Designing a nanobody against a bacterial acylphosphatase

The target is a bacterial acylphosphatase: MEAEKENGQVRLTIHVAGRVQGVFFRESARRKAIELGLTGYARNELDGSVTLEVEGNVQQAKHFLDWCRKGPPLARVQQVIYRVAPSRQEFIGFVVQ

The starting nanobody, numbered sequentially like the target, is: DVQLVESGGGLVQAGGSLGLSCAASGTISSIGIMGWYRQAPGKQREMVATSFSGGYTNYADSAKGRFTISRDNAKNTVYLQMNSLKPEDTAVYYCNYRSLGPDYKIKKYWGQGTQVTVSS

Backbone model:
């Protein structure tokens, strides 16, 4: 067996712009993160954007990022910018802020 | 450390125009989100305009159609062109920079502010 190398745990920092506040984005993100086994948080920003950070398996983090590009049905995501780093295992669960 | 220096504020008559600039210097690892906020006496600080590194811009309703944010990534500078100014635009205007992360905290930097006064 050649086990697929898990390249470690990652941390994604994600900023989502568009019509993304007041559309259940953060709660939907929490549910998606739990589904994918990720920990982190989602926070509304004063500029109308949402900031999210997630930690976990790189493949599941990528799926989460792909989800953020669409968001929940009422959202209109216009831009997603993000950065990847090694995980520091700083989160327990996923918190909506 | 990042330093933000605003310039361009001043006194202008209603209906006039004013251009603000904000130069960022110091250790900039990536350009994330730059923006302009304002605070009038006795009021909460409010967003005026923001610019994401990918080109998305957002404006407060009070600024739409009158104000234009732009940026020069090579100079780490963000601009705010303000046209058709009203006395209600009188405030201290602050430049803001938010890092893209993920240096294990998202850093927010504020300038010292520049006063804009619009006379009637």
């Amino acid at each position: 067996m050649e086990a697929e190398k898990e390249n470690g745990q990652v941390r994604l920092t994600i900023h989502v712009a568009g019509r993304v506040q007041g559309v259940f984005f953060r709660e939907s993100a929490r549910r998606k993160a739990i589904e994918l086994g990720l920990t982190g948080y989602a926070r509304n920003e004063l500029d109308g954007s949402v900031t999210l950070e997630v930690e976990g398996n790189v493949q599941q983090a990528k799926h989460f990022l792909d989800w953020c590009r669409k968001g929940p049905p009422l959202a209109r995501v216009q831009q997603v910018i993000y950065r990847v780093a090694p995980s520091r295992q700083e989160f327990i669960g996923f918190v909506v802020q | 450390d990042v330093q933000l220096v605003e310039s361009g504020g001043g006194l202008v008559q209603a209906g006039g125009s004013l251009g603000l600039s904000c130069a960022a210097s110091g250790t900039i690892s990536s350009i994330g989100i730059m923006g302009w906020y304002r605070q009038a006496p006795g009021k909460q600080r409010e967003m005026v305009a923001t610019s994401f590194s990918g080109g998305y811009t957002n404006y407060a309703d009070s600024a739409k159609g009158r104000f234009t944010i732009s940026r020069d990534n090579a100079k780490n500078t963000v601009y705010l062109q303000m046209n058709s100014l009203k006395p209600e635009d009188t405030a201290v205007y602050y430049c803001n920079y938010r890092s893209l992360g993920p240096d294990y905290k998202i850093k927010k930097y504020w300038g010292q502010g520049t006063q804009v006064t619009v006379s009637s």

All structures and binding outcomes here are computed predictions, not measurements.

The first design makes S53->L in CDR2 and R98->F in CDR3. S53 only grazes the target's Q79 and I81, while R98 forms salt bridges with its E45 and D47 and a hydrogen bond to S49. In short, predicted binding is far worse than for the starting nanobody, which remains the baseline. No reliable complex emerges. Losing a positive charge beside acidic residues is a plausible cause, though this pair cannot separate the two mutations.

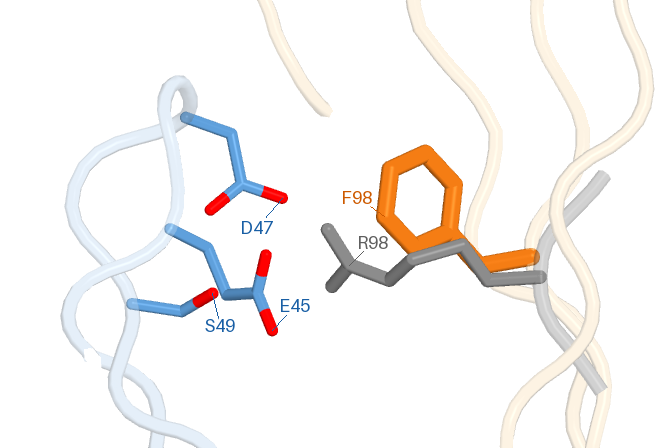
R98->F beside the target's E45, D47 and S49, with the old side chain in gray, the new one in orange and target residues in blue. Throughout, dashed lines are the polar contacts of just the one model drawn; only those that persist from model to model count as bonds in the text.

Next come L100->R and G101->L in CDR3. L100 rests against the target's H15 and I81, and the backbones of L100 and G101 hydrogen-bond to H15 and R83, respectively. Carrying both, the binder is expected to attach far less firmly. Its placement becomes uncertain, perhaps because arginine suits a partly hydrophobic site poorly, or because the loop needs glycine's flexibility.

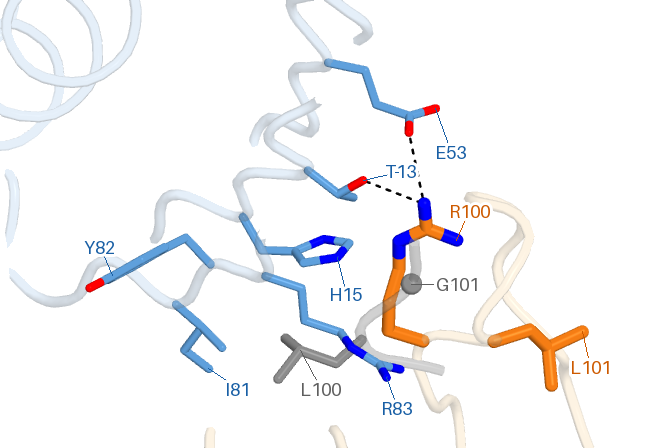
L100->R and G101->L near the target's H15, I81 and R83.

Another design combines Y56->G in CDR2 with I106->L in CDR3. Y56 covers the target's A17, G18, Q78 and Q79, and I106 leans on its T13. Versus the baseline, the pair is predicted to bind far worse, with no dependable binding geometry. Removing a whole aromatic ring is the more drastic change, but the altered branching at 106 could also matter.

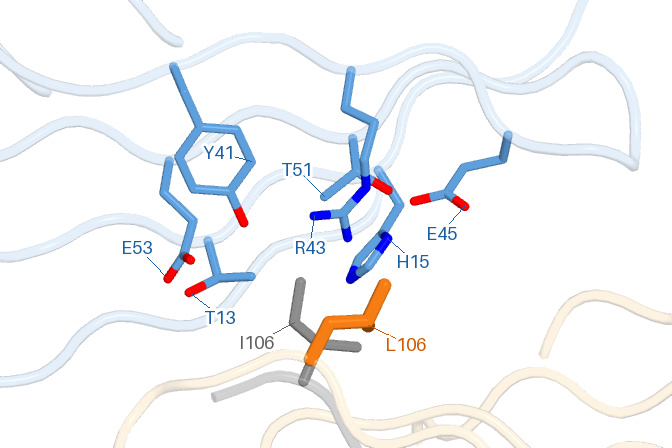
I106->L overlaid on the baseline pose, near the target's T13, H15 and E53.

Y56->G is now paired with Y104->G in CDR3, whose ring lies against the target's R11 and R88. The change is predicted to hurt binding greatly, and the binder finds no clear position. Two broad contact surfaces disappear and both loops probably become floppier, so neither mutation can be blamed alone.

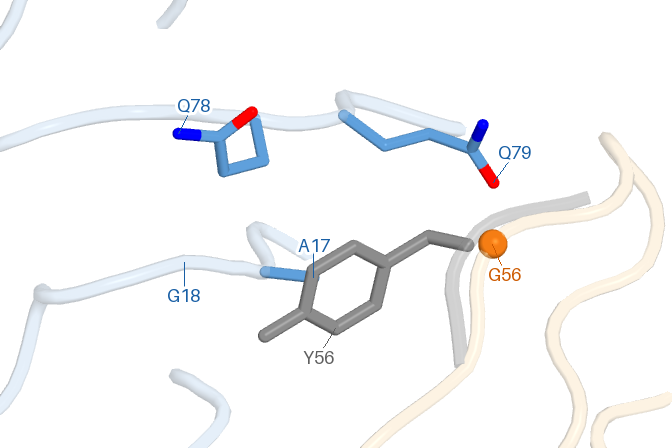
Y56->G overlaid on the baseline pose, beside the target's A17, G18, Q78 and Q79.

In CDR1, S30->D and I31->L replace residues that have no steady contact with the target. The computed verdict is stabilizing for binding, and this design becomes the baseline. D30 just reaches the target's R83, L31 still makes no steady contact, and the binder's I33 loses touch with the target's I81. Attraction between aspartate and arginine may help, but these contacts explain little and neither mutation is isolated.

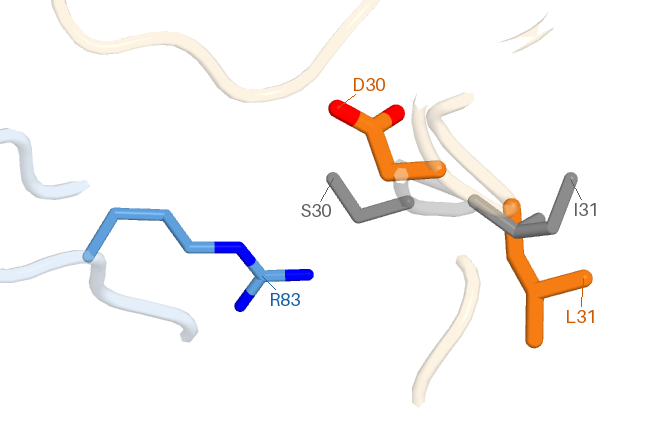
S30->D and I31->L with the target's R83.

G54->D alters a CDR2 glycine whose backbone hydrogen-bonds to the target's Q79. For predicted binding, it is strongly detrimental. No convincing complex forms. Aspartate may be too large or too charged for the space near the target's Q79 and I81.

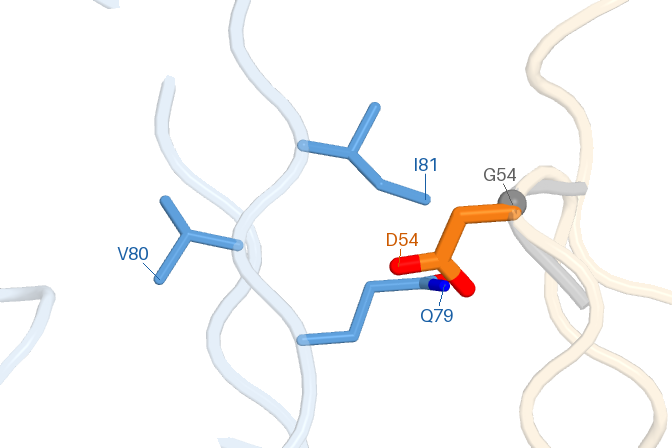
G54->D overlaid on the baseline pose, near the target's Q79, V80 and I81.

The following design makes L100->W and G101->H. In this baseline, L100 touches the target's H15, I81 and R83 and keeps its backbone bond to H15, while G101 brushes T13 and R83. The short version is that binding is likely far worse. W100 extends to the target's T13 and Y82, and the binder's I106 reaches E53, but the backbone bond is lost and H101 has no steady partner. The extra bulk may push the loop out of alignment.

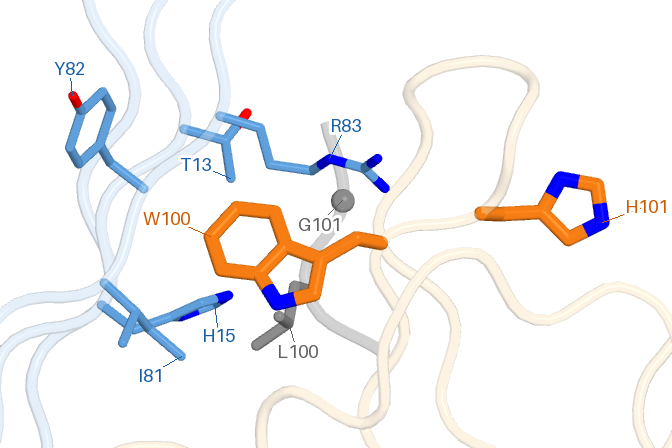
L100->W and G101->H with the target's T13, H15, I81, Y82 and R83.

K108->R changes a CDR3 lysine that forms a salt bridge with the target's E45 while sitting near its like-charged R43. With arginine, the binder is expected to attach more firmly, so the mutation joins the baseline. Both relationships persist, and the binder's P102 gains contact with the target's A85. Arginine's broad, spread-out charge may engage E45 better, though the contacts do not establish this.

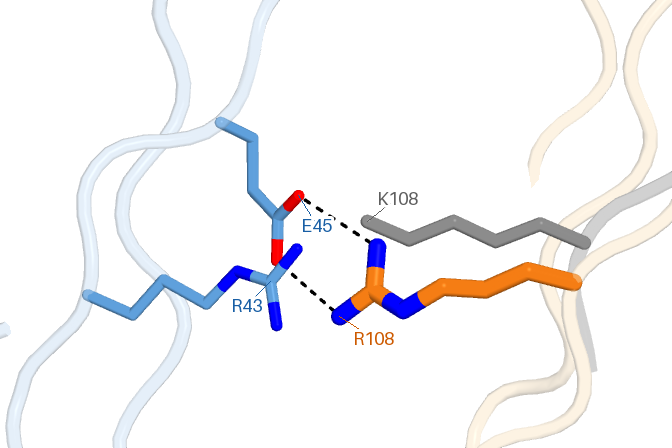
K108->R with the target's R43 and E45.

F52->Y adds a hydroxyl to a CDR2 ring that touches the target's A17, D47, S49 and I81. Compared with the baseline, it is predicted to bind far worse. Y52 gains hydrogen bonds to D47 and S49, and the binder's L31, Y56 and Y104 pick up contacts. However, the backbone bonds from its G54 to Q79 and from its L100 to H15 vanish, as does its P102 contact with R83. In this setting, accommodating the hydroxyl seems to cost more than it returns.

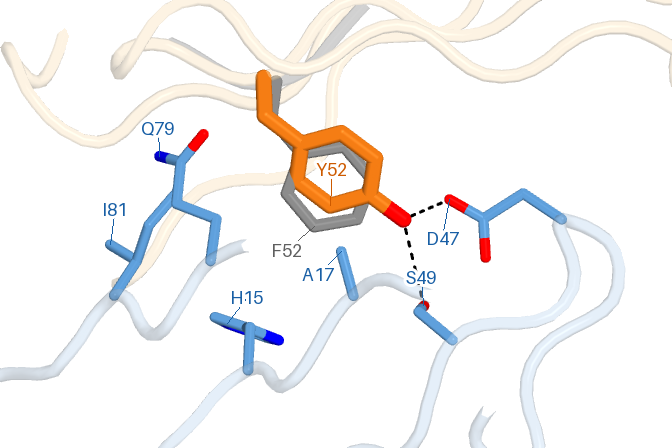
F52->Y among the target's A17, D47, S49 and I81.

Next are G54->N and R98->H, at the glycine bonded to the target's Q79 and the arginine paired with its E45 and D47. The change is expected to weaken binding severely, and the complex is poorly defined. Histidine is shorter than arginine and mostly uncharged, while asparagine may crowd position 54. Either could be responsible.

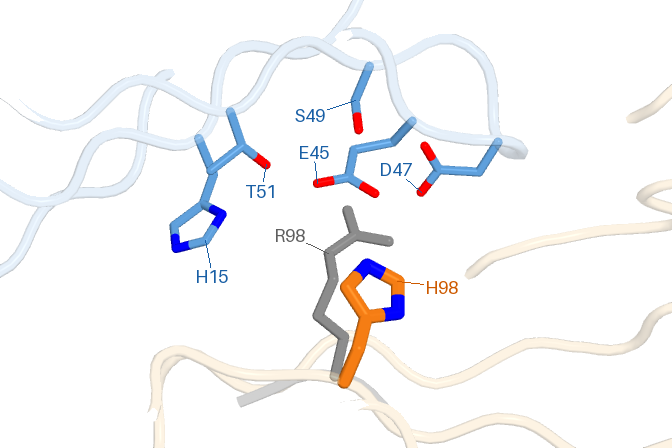
R98->H overlaid on the baseline pose, near the target's E45, D47 and S49.

R98->F is then tested alone, replacing the side chain that links the target's E45, D47 and S49. The prediction is that it strongly destabilizes binding. No trustworthy arrangement remains, so this mutation is sufficient to do the damage. Phenylalanine can neither balance the acidic charges nor donate a hydrogen bond, which is the likely reason.

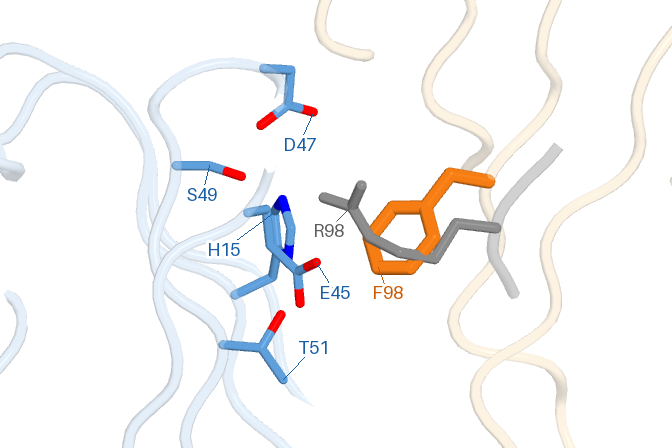
R98->F beside the target's E45, D47 and S49.

T50->N changes a CDR2 threonine that sits against the target's D47. For binding, it is predicted to be highly detrimental. N50 adds a hydrogen bond to D47, the binder's F52 and I106 gain contact with H15, and its Y104 gains a backbone bond to R11. Yet the backbone bond between its L100 and the target's H15 is lost. This is the third much weaker prediction to lack that bond, suggesting that it marks a well-seated CDR3.

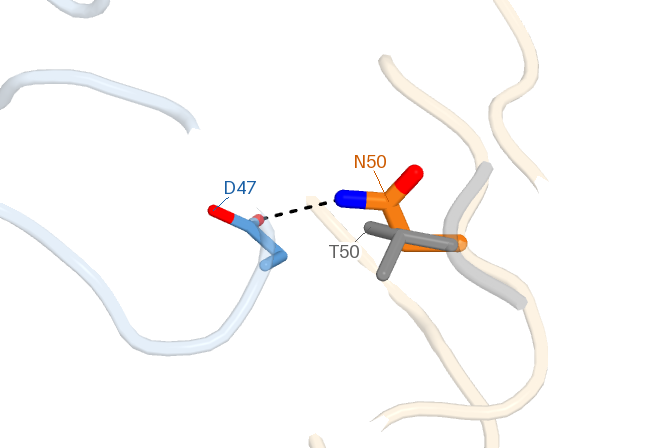
T50->N with the target's D47.

Y56->R and R98->K replace the ring on the target's A17, Q78 and Q79 and the arginine at its acidic patch. In brief, binding is likely far worse, and the binder's position is unresolved. Lysine keeps the charge but lacks arginine's forked hydrogen-bonding head. The simultaneous loss of Y56 prevents us from judging lysine alone.

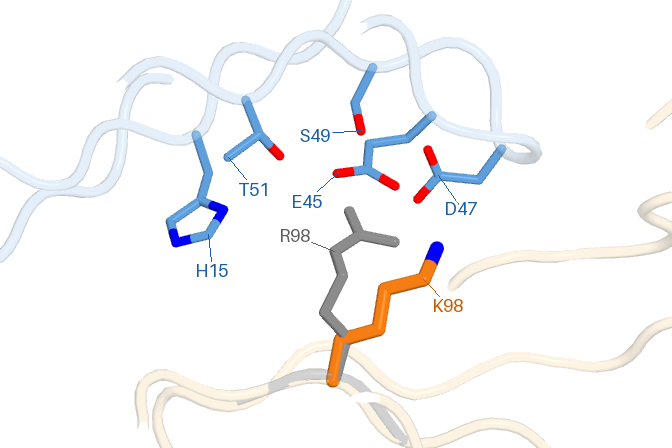
R98->K overlaid on the baseline pose, near the target's E45, D47 and S49.

S99->N alters a CDR3 residue in only glancing contact with the target's H15. Carrying it, the binder is expected to attach about as firmly as before, and the baseline keeps serine. N99 is just as marginal to the interface, which probably explains the tolerance.

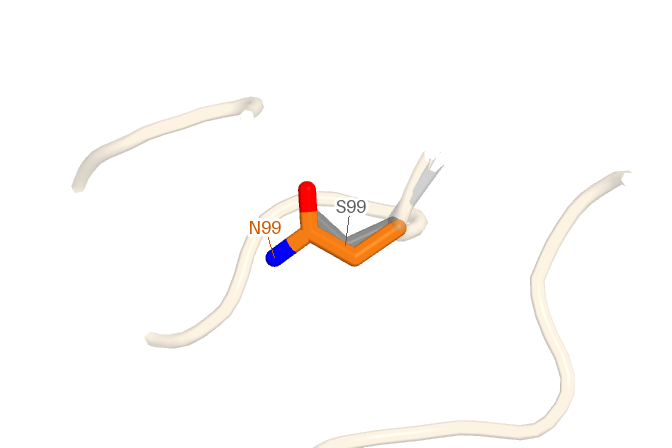
S99->N, with no target residue near enough to be drawn.

P102->E replaces a CDR3 proline lying against the target's T13, R83 and A85. Versus the baseline, it is predicted to bind better, and it is carried forward. E102 gives up T13 and A85 but forms a salt bridge with R83. The binder's Y104 also gains contact with R11 and A85, including a backbone bond to R11. Charge pairing probably helps, and removing proline's constraint may let the loop settle.

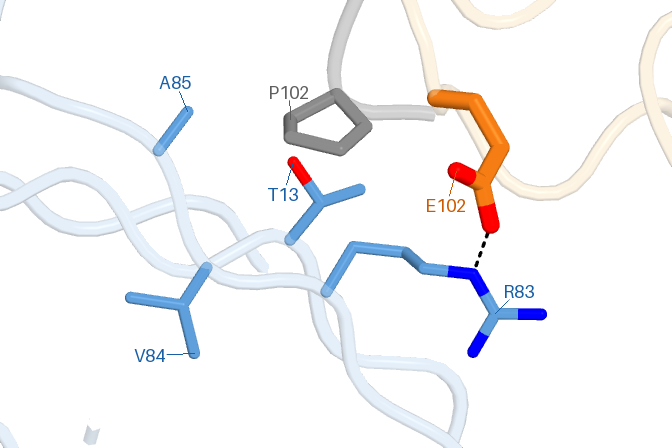
P102->E with the target's T13, R83, V84 and A85.

Now F52->Y is combined with G54->S. F52 currently touches the target's A17, S49 and I81, and G54 has its backbone bond to Q79. The change is predicted to help binding, and both mutations enter the baseline. Y52 hydrogen-bonds to D47 and S49, S54 hydrogen-bonds to Q79 and touches I81, and the binder's Y56 gains a hydrogen bond to Q78. Unlike the earlier F52->Y design, this one keeps L100 bonded to the target's H15. Serine may be small enough to fit where aspartate does not, securing the loop around the tyrosine. However, it is never tested alone, and the baseline has since acquired E102, which could also alter the response.

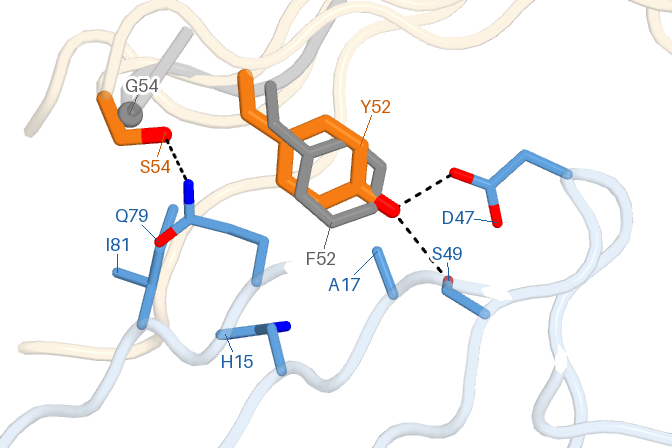
F52->Y and G54->S among the target's A17, D47, S49, Q79 and I81.

N58->I replaces a CDR2 side chain that hydrogen-bonds to the backbone of the target's D47. The modelled effect is destabilizing for binding, so asparagine stays. I58 only skims A17 and D47, apparently giving too little in exchange for the lost bond.

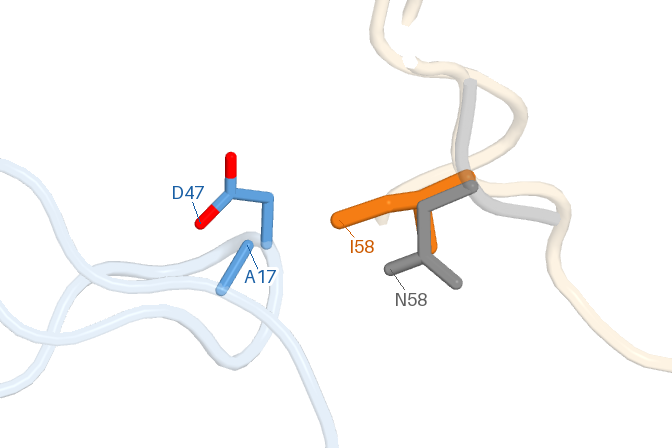
N58->I with the target's A17 and D47.

Another pair is I33->V in CDR1 and Y56->D. I33 touches the target's H15, while Y56 lies on its A17, Q78 and Q79 and hydrogen-bonds to Q78. For predicted binding, the pair is very detrimental, leaving no credible complex. Both side chains shrink, and aspartate puts a charge where a ring covered uncharged residues. Either change may contribute.

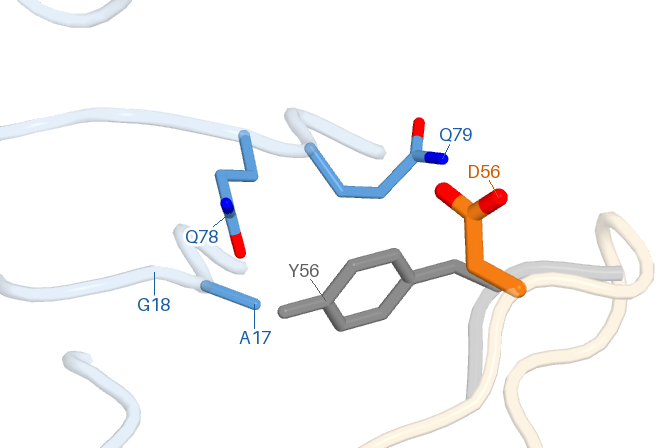
Y56->D overlaid on the baseline pose, beside the target's A17, G18, Q78 and Q79.

Y56->H and L100->Y change the same tyrosine and the leucine nestled among the target's H15, I81 and R83. The upshot is that binding is likely far worse, with no well-defined placement. Histidine may not reach as far as tyrosine does at 56, and a ring may crowd position 100, but their effects cannot be separated.

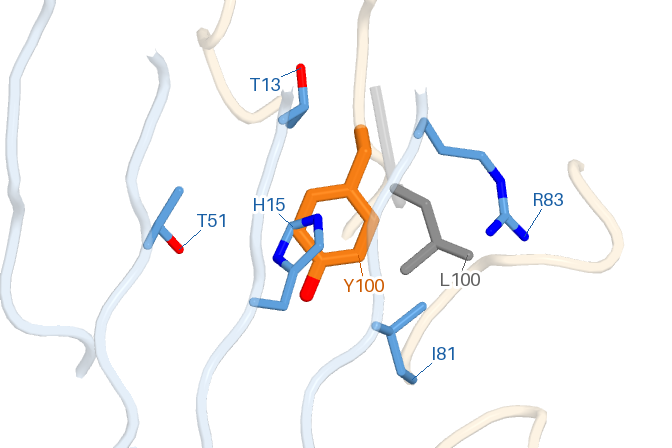
L100->Y overlaid on the baseline pose, near the target's T13, H15, I81 and R83.

The best design overall carries S30->D, I31->L, F52->Y, G54->S, P102->E and K108->R. It is predicted to bind far better than the starting nanobody, with a confidently modelled interface.

Its sequence is: DVQLVESGGGLVQAGGSLGLSCAASGTISDLGIMGWYRQAPGKQREMVATSYSSGYTNYADSAKGRFTISRDNAKNTVYLQMNSLKPEDTAVYYCNYRSLGEDYKIKRYWGQGTQVTVSS

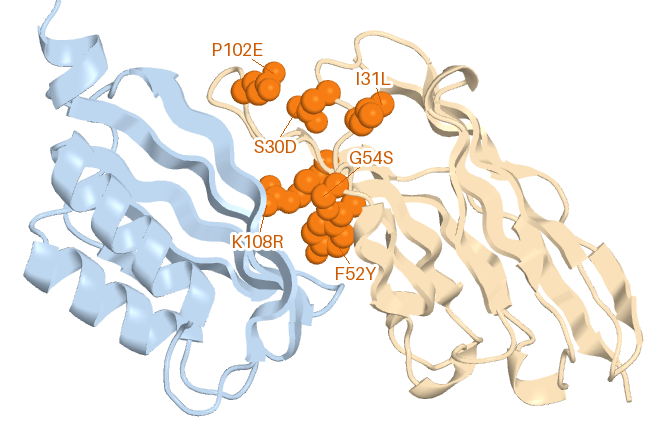
The final complex, with the target in pale blue, the binder in pale orange and side chains that differ from the start as orange spheres.

Against this target, the predictions favor matching charges along the exposed strands and adjoining loop. The binder's R98 engages the target's E45, D47 and S49, its R108 pairs with E45, and its E102 pairs with R83. The CDR1 pair D30 and L31 also helps, for less clear reasons. In CDR2, the predictions favor threonine at 50, tyrosine at 52 together with a small serine at 54, and asparagine at 58 to bond with the backbone of the target's D47.

They also favor keeping the binder's Y56 over the target's A17, Q78 and Q79, its L100 against H15 and I81, and its Y104 along R11 and R88, although these positions are only changed in pairs. The changes to avoid are a hydrophobic residue at 98 or 58, aspartate at 54, asparagine at 50 and, more tentatively, extra bulk at 100 and 101. A new hydrogen bond appears to be a poor bargain when it costs the backbone bond between the binder's L100 and the target's H15.